# Designing a nanobody against Burkholderia 2-oxoglutarate dehydrogenase

The target is a Burkholderia protein annotated as 2-oxoglutarate dehydrogenase, possibly a single domain of it. Its site combines two helical segments with neighbouring loops and carries both hydrophobic and acidic side chains.

Target sequence: MQVQDLTGASLDDWVAVAEGHDAPRADASGCTSIRSAGGAPAPFAPSTSWTDGGPIVERLPFAAFERDGGHGAWRAVLHRAVPAAGERCTFNQSGSTLLIAAMRTLVASTFGDDVPDLDMARPR

Starting nanobody (VHH): QVQLVESGGGLVQPGGSLRLSCAASGITSDYYIMGWYRQAPGKQRELVARSSWNGIINYADSVKGRFTISRDNDKSTVYLQMNSLKPEDTAVYYCNIIWVDDSTGELYSSWGQGTQVTVSS

Numbering runs sequentially along each chain, with no antibody scheme. All structures and binding outcomes here are computed, not measured. Each variant is compared with the parent sequence, the best design up to that point.

## 1. Y31->N/I56->L

Binder Y31 in CDR1 rests on target P116, and I56 in CDR2 lies against target F91, S109 and T110. The variant is expected to be a weaker binder and is dropped. N31 still meets the proline, while L56 trades target F91 for F111. Losing the aromatic ring or reshaping position 56 could each loosen the fit.

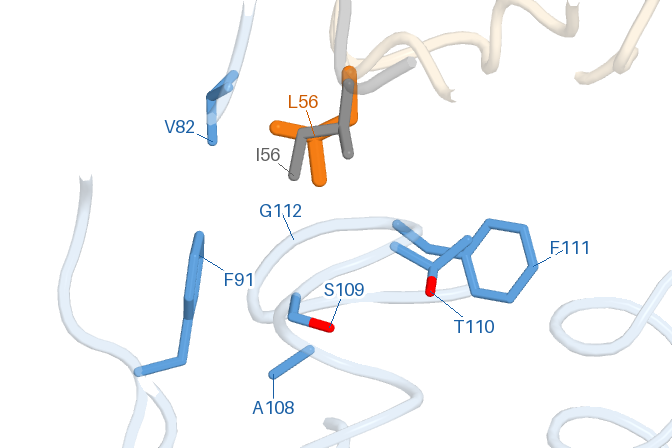
I56->L near target F91, S109, T110 and F111, with the old side chain gray, the new one orange and the target blue. The close-ups each come from a single predicted structure, whose polar contacts are dashed; the description keeps to bonds found in a majority of the models.

## 2. S52->A/I56->D

Binder S52 hydrogen-bonds to the target's T110 backbone and touches its F111; I56 contacts target F91, S109 and T110. Predicted binding is about unchanged, so the parent sequence stays. A52 keeps the F111 contact, D56 forms a salt bridge with target R80, and binder N54 takes over the T110 bond. These new interactions may offset those lost.

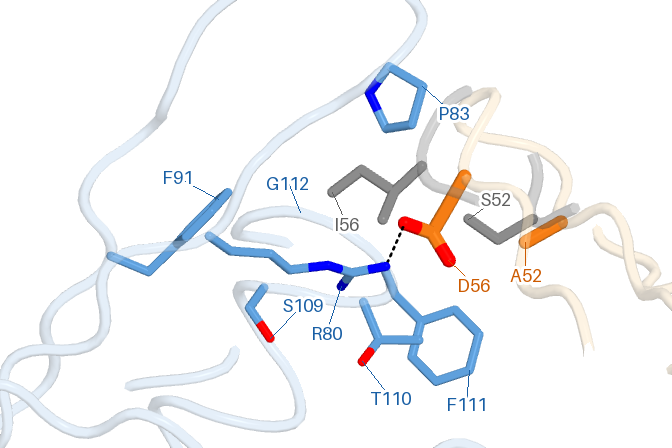
S52->A/I56->D beside target R80, T110 and F111.

## 3. I56->Q/V100->Y

Alongside the replacement of I56, this variant alters CDR3's V100, which sits among target W14, P116 and L118. The result is a predicted loss, and neither change is kept. Q56 and Y100 bond to the target backbone at S109 and D117 respectively, but lose touch with its F91 and W14. The polar contacts may not repay the lost hydrophobic packing.

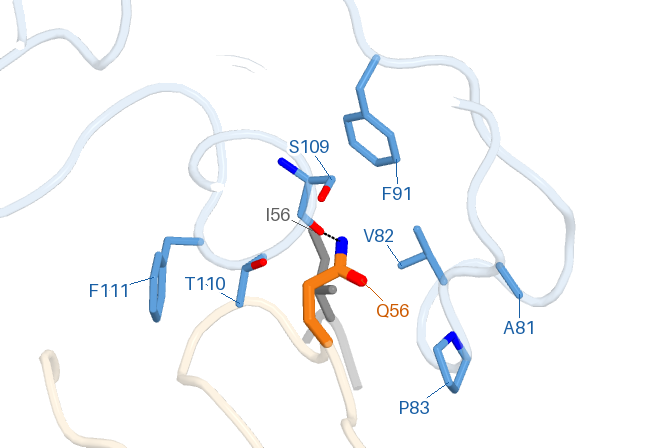
I56->Q among target V82, F91, S109 and T110.

## 4. R50->W/S109->W

Binder R50 hydrogen-bonds to the backbone of target V17 and A18, and binder S109 to target D22. This variant is far less likely to bind, by the model, and is discarded. No reliable bound structure emerges. Two rigid, bulky rings probably disrupt these polar contacts, though their effects cannot be separated.

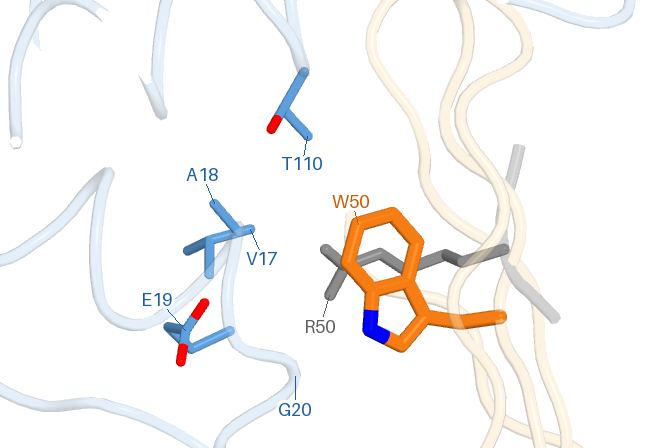
R50->W near target V17, A18 and G20.

## 5. N58->E/E106->D

Binder N58 only grazes target R80 and T110, while E106 lies against target P123. A weaker binder is expected, leaving the parent sequence in place. E58 gains a salt bridge with target R80 and D106 shifts to target R124, while binder W111 loses its packing against target D22. The contacts do not clearly explain the loss.

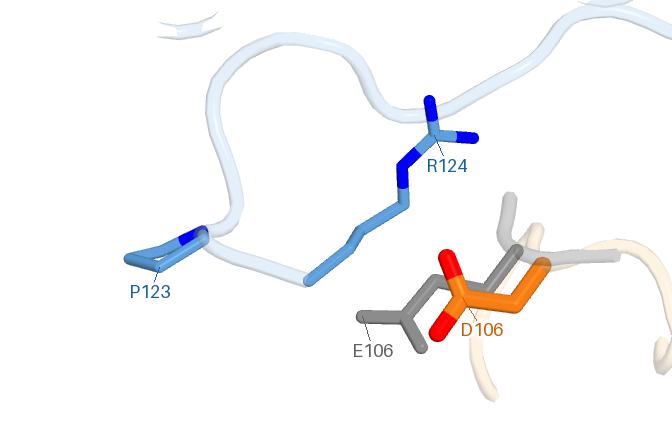
E106->D beside target P123 and R124.

## 6. I56->F/N58->Q

Both changes are in CDR2, where I56 touches target F91, S109 and T110, and N58 is almost free of the target. The pair brings a predicted gain and becomes the parent sequence. F56 lies against target R80 and T110, and Q58 bonds to the target's A18 backbone, which binder R50 releases. Glutamine's extra reach or a ring beside arginine could each help.

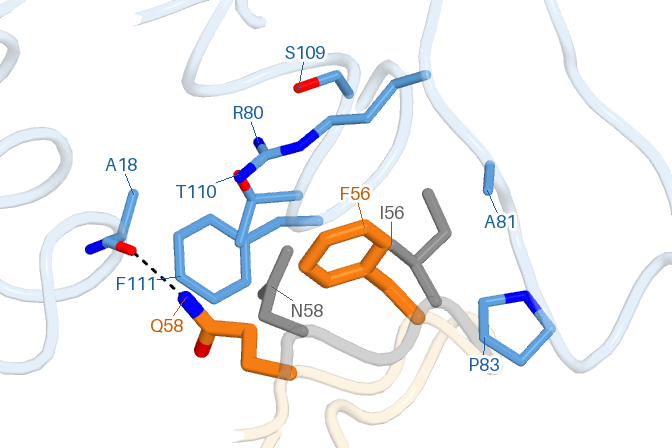
I56->F/N58->Q with target A18, R80 and T110.

## 7. N54->H/Y108->F

Binder N54 touches target F111 and hydrogen-bonds to its backbone; Y108 just brushes target A23. By the model, the variant is less likely to bind, and it is set aside. H54 contacts target F111 and G112 without the bond, F108 stays peripheral, and binder W111 loses its bond to target D22. The missing hydrogen bonds are a plausible cause.

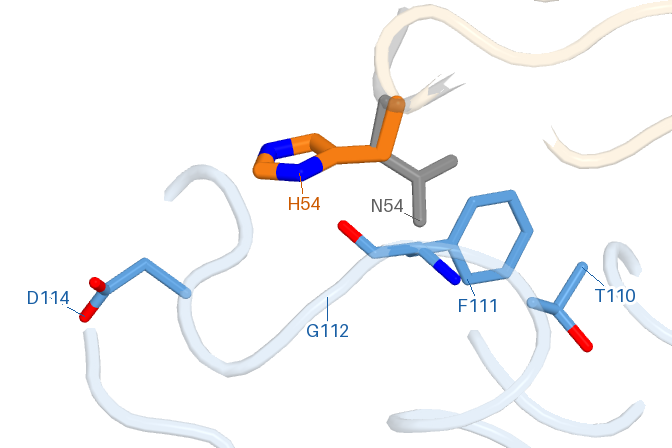
N54->H next to target F111 and G112.

## 8. G105->H/S109->K

In CDR3, G105 pairs backbone to backbone with target D119, and S109 bonds to target D22. The outcome is a predicted loss, so the parent sequence stands. H105 keeps the pairing and adds target L118, while K109 makes a salt bridge with D22. These contacts look favorable and leave the loss unexplained, although lysine may fit less well than serine.

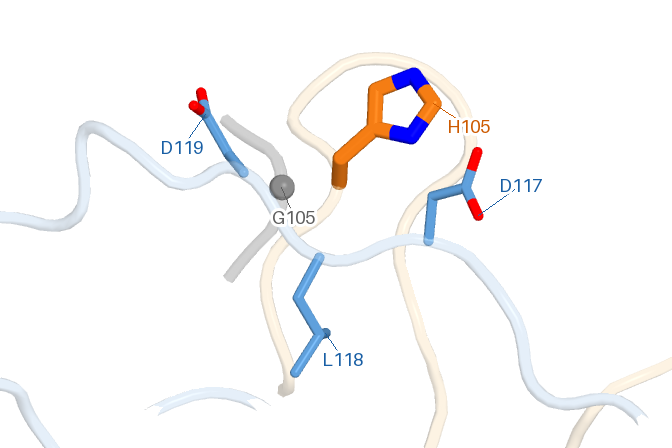
G105->H alongside target L118 and D119.

## 9. I33->F/T104->E

Binder I33 rests against target F111, and T104 has only slight contact with target D119. The variant is expected to be a weaker binder and is not kept. F33 also reaches target W14 and V17, but binder S52 loses its hold on target T110 and F111. The ring may crowd its neighbours, or E104 may be repelled by the nearby aspartate.

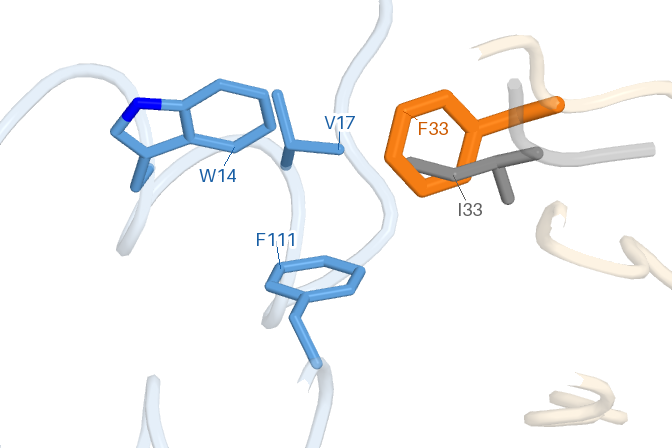
I33->F among target W14, V17 and F111.

## 10. W53->F/N54->V

Binder W53 spans target W14, F111, V115 and P116, and N54 bonds to the F111 backbone. A large predicted loss rules this variant out. Both new side chains touch only F111. Phenylalanine covers less of the hydrophobic patch and valine's side chain cannot hydrogen-bond, so both changes probably contribute.

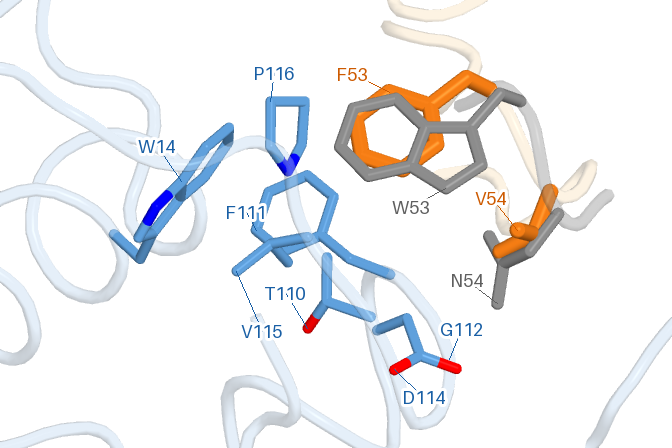
W53->F/N54->V facing target W14, F111, V115 and P116.

## 11. N54->E/S109->K

Binder N54 and S109 hydrogen-bond to the target's F111 backbone and D22, respectively. The variant is expected to be a much weaker binder and is dropped. The model cannot place it with confidence. Since K109 still allows a bound structure in variant 8, suspicion falls on E54, whose carboxylate cannot donate a hydrogen bond to a backbone carbonyl.

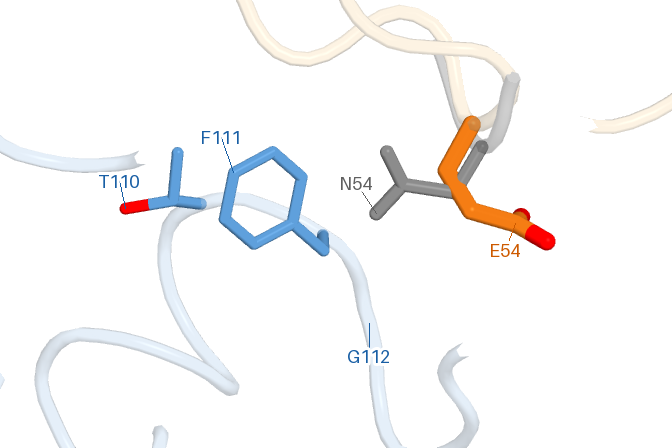
N54->E near target T110, F111 and G112.

## 12. I57->W/L107->W

Binder I57 now scarcely meets target P83, while L107 nestles against target W14, P24 and L118. Binding becomes less likely, by the model, and the parent sequence is retained. W57 reaches target P83 and A84; W107 adds target D13, V17 and A23 but loses L118. Binder W53 and V100 also give up contacts, suggesting that the added bulk displaces existing packing.

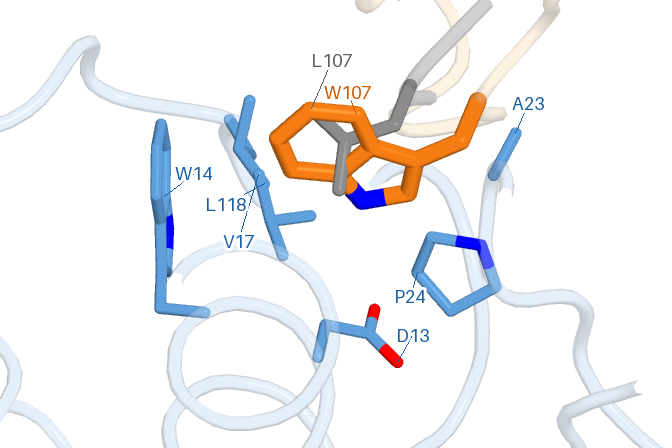
L107->W amid target D13, W14, V17, P24 and L118.

## 13. S52->H/F56->I

Binder S52 bonds to the target's T110 backbone beside its F111, and F56 touches target R80 and T110. The predicted loss is large, and both changes are discarded. H52 lacks the bond, I56 keeps only T110, and binder G105 loses its pairing with target D119. Isoleucine is tolerated at 56 in the starting design, so crowding by histidine is the likelier cause.

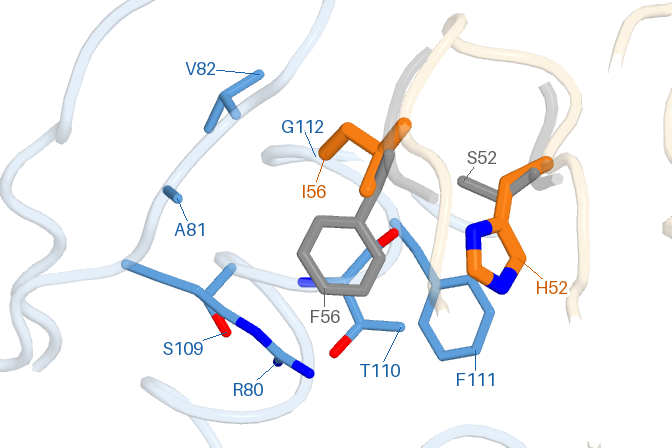
S52->H/F56->I near target R80, T110 and F111.

## 14. S52->E/F56->Y

The same binder positions change again: S52, against target T110 and F111, and F56, against target R80 and T110. This variant is far less likely to bind, by the model, so the parent sequence remains. No dependable complex is predicted. Tyrosine adds only a hydroxyl, which makes a long, charged glutamate beside F111 the more probable problem.

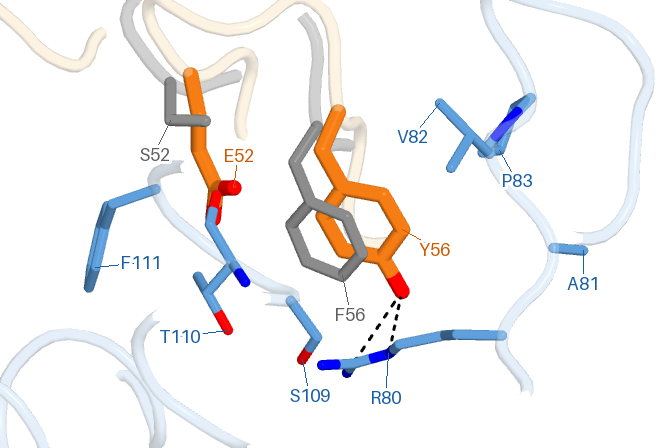
S52->E/F56->Y around target R80, T110 and F111.

## 15. S52->A/G105->Y

Binder S52 contacts target T110 and F111, and G105 meets target D119 through its backbone. The variant is expected to be a stronger binder and becomes the parent sequence. A52 still touches F111, and binder N54 picks up the T110 bond, as in variant 2. Y105 keeps the backbone pairing and lies along target D117, L118 and D119. That added surface may help, although neither change is tested alone and histidine at 105 accompanies a predicted loss in variant 8.

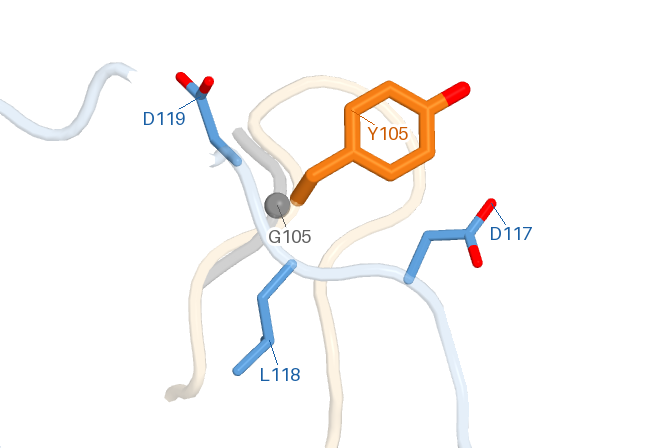
G105->Y along target D117, L118 and D119.

## 16. F56->T/Y108->S

Binder F56 leans on target R80 and T110, while Y108 makes only glancing contact with target A23. This is a predicted gain, and both changes are carried forward. T56 gives up R80 but touches T110 and hydrogen-bonds to its backbone; S108 remains peripheral. The new bond is a plausible reason, though removing the tyrosine may also matter.

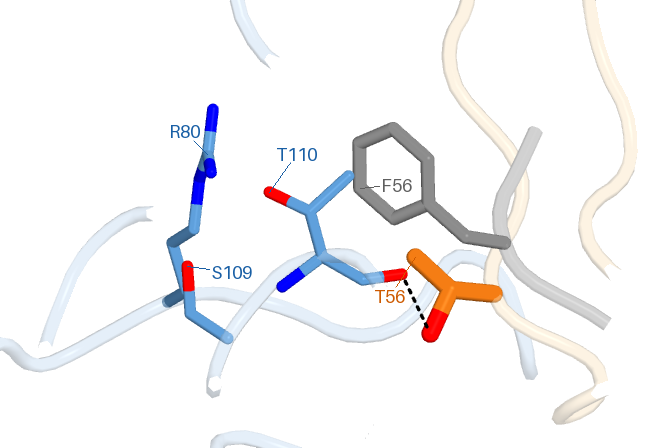
F56->T beside target R80, S109 and T110.

## The resulting design

Variant 16 is the best overall, differing from the start by S52->A/I56->T/N58->Q/G105->Y/Y108->S. It is expected to be a much stronger binder than the starting nanobody, and its interface is modelled with confidence.

Final sequence: QVQLVESGGGLVQPGGSLRLSCAASGITSDYYIMGWYRQAPGKQRELVARSAWNGTIQYADSVKGRFTISRDNDKSTVYLQMNSLKPEDTAVYYCNIIWVDDSTYELSSSWGQGTQVTVSS

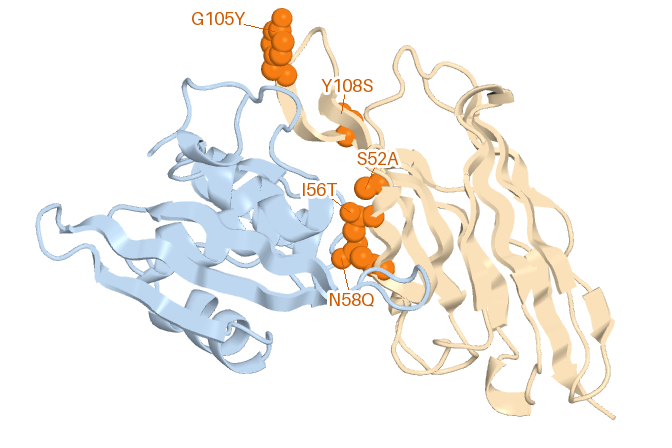
The whole final complex, with the target pale blue, the binder pale orange and side chains that differ from the start as orange spheres.

## What this target wants from a binder

The predictions favor close hydrophobic coverage of target W14, F111, V115, P116 and L118. Binder W53 provides the broad aromatic surface, with compact aliphatic side chains at I33, V100 and L107 and tyrosines at 31 and 105.

They also favor hydrogen bonds to the target's exposed backbone: binder N54 to F111, T56 to T110, Q58 to A18, R50 to V17 and H21, and Y37 to G20. Binder position 105 pairs its own backbone with target D119. Target D22 is met by neutral donors, binder N96, S109 and W111.

Binder position 52 appears to need a small residue, serine or alanine, while 56 accepts more varied chemistry. Changes to avoid, by the model, include enlarging 33, 52, 100, 107 or 109 and replacing R50, W53 or N54. No variant that adds a salt bridge gives a predicted gain. Because all changes come in pairs, these preferences for single positions remain inferences.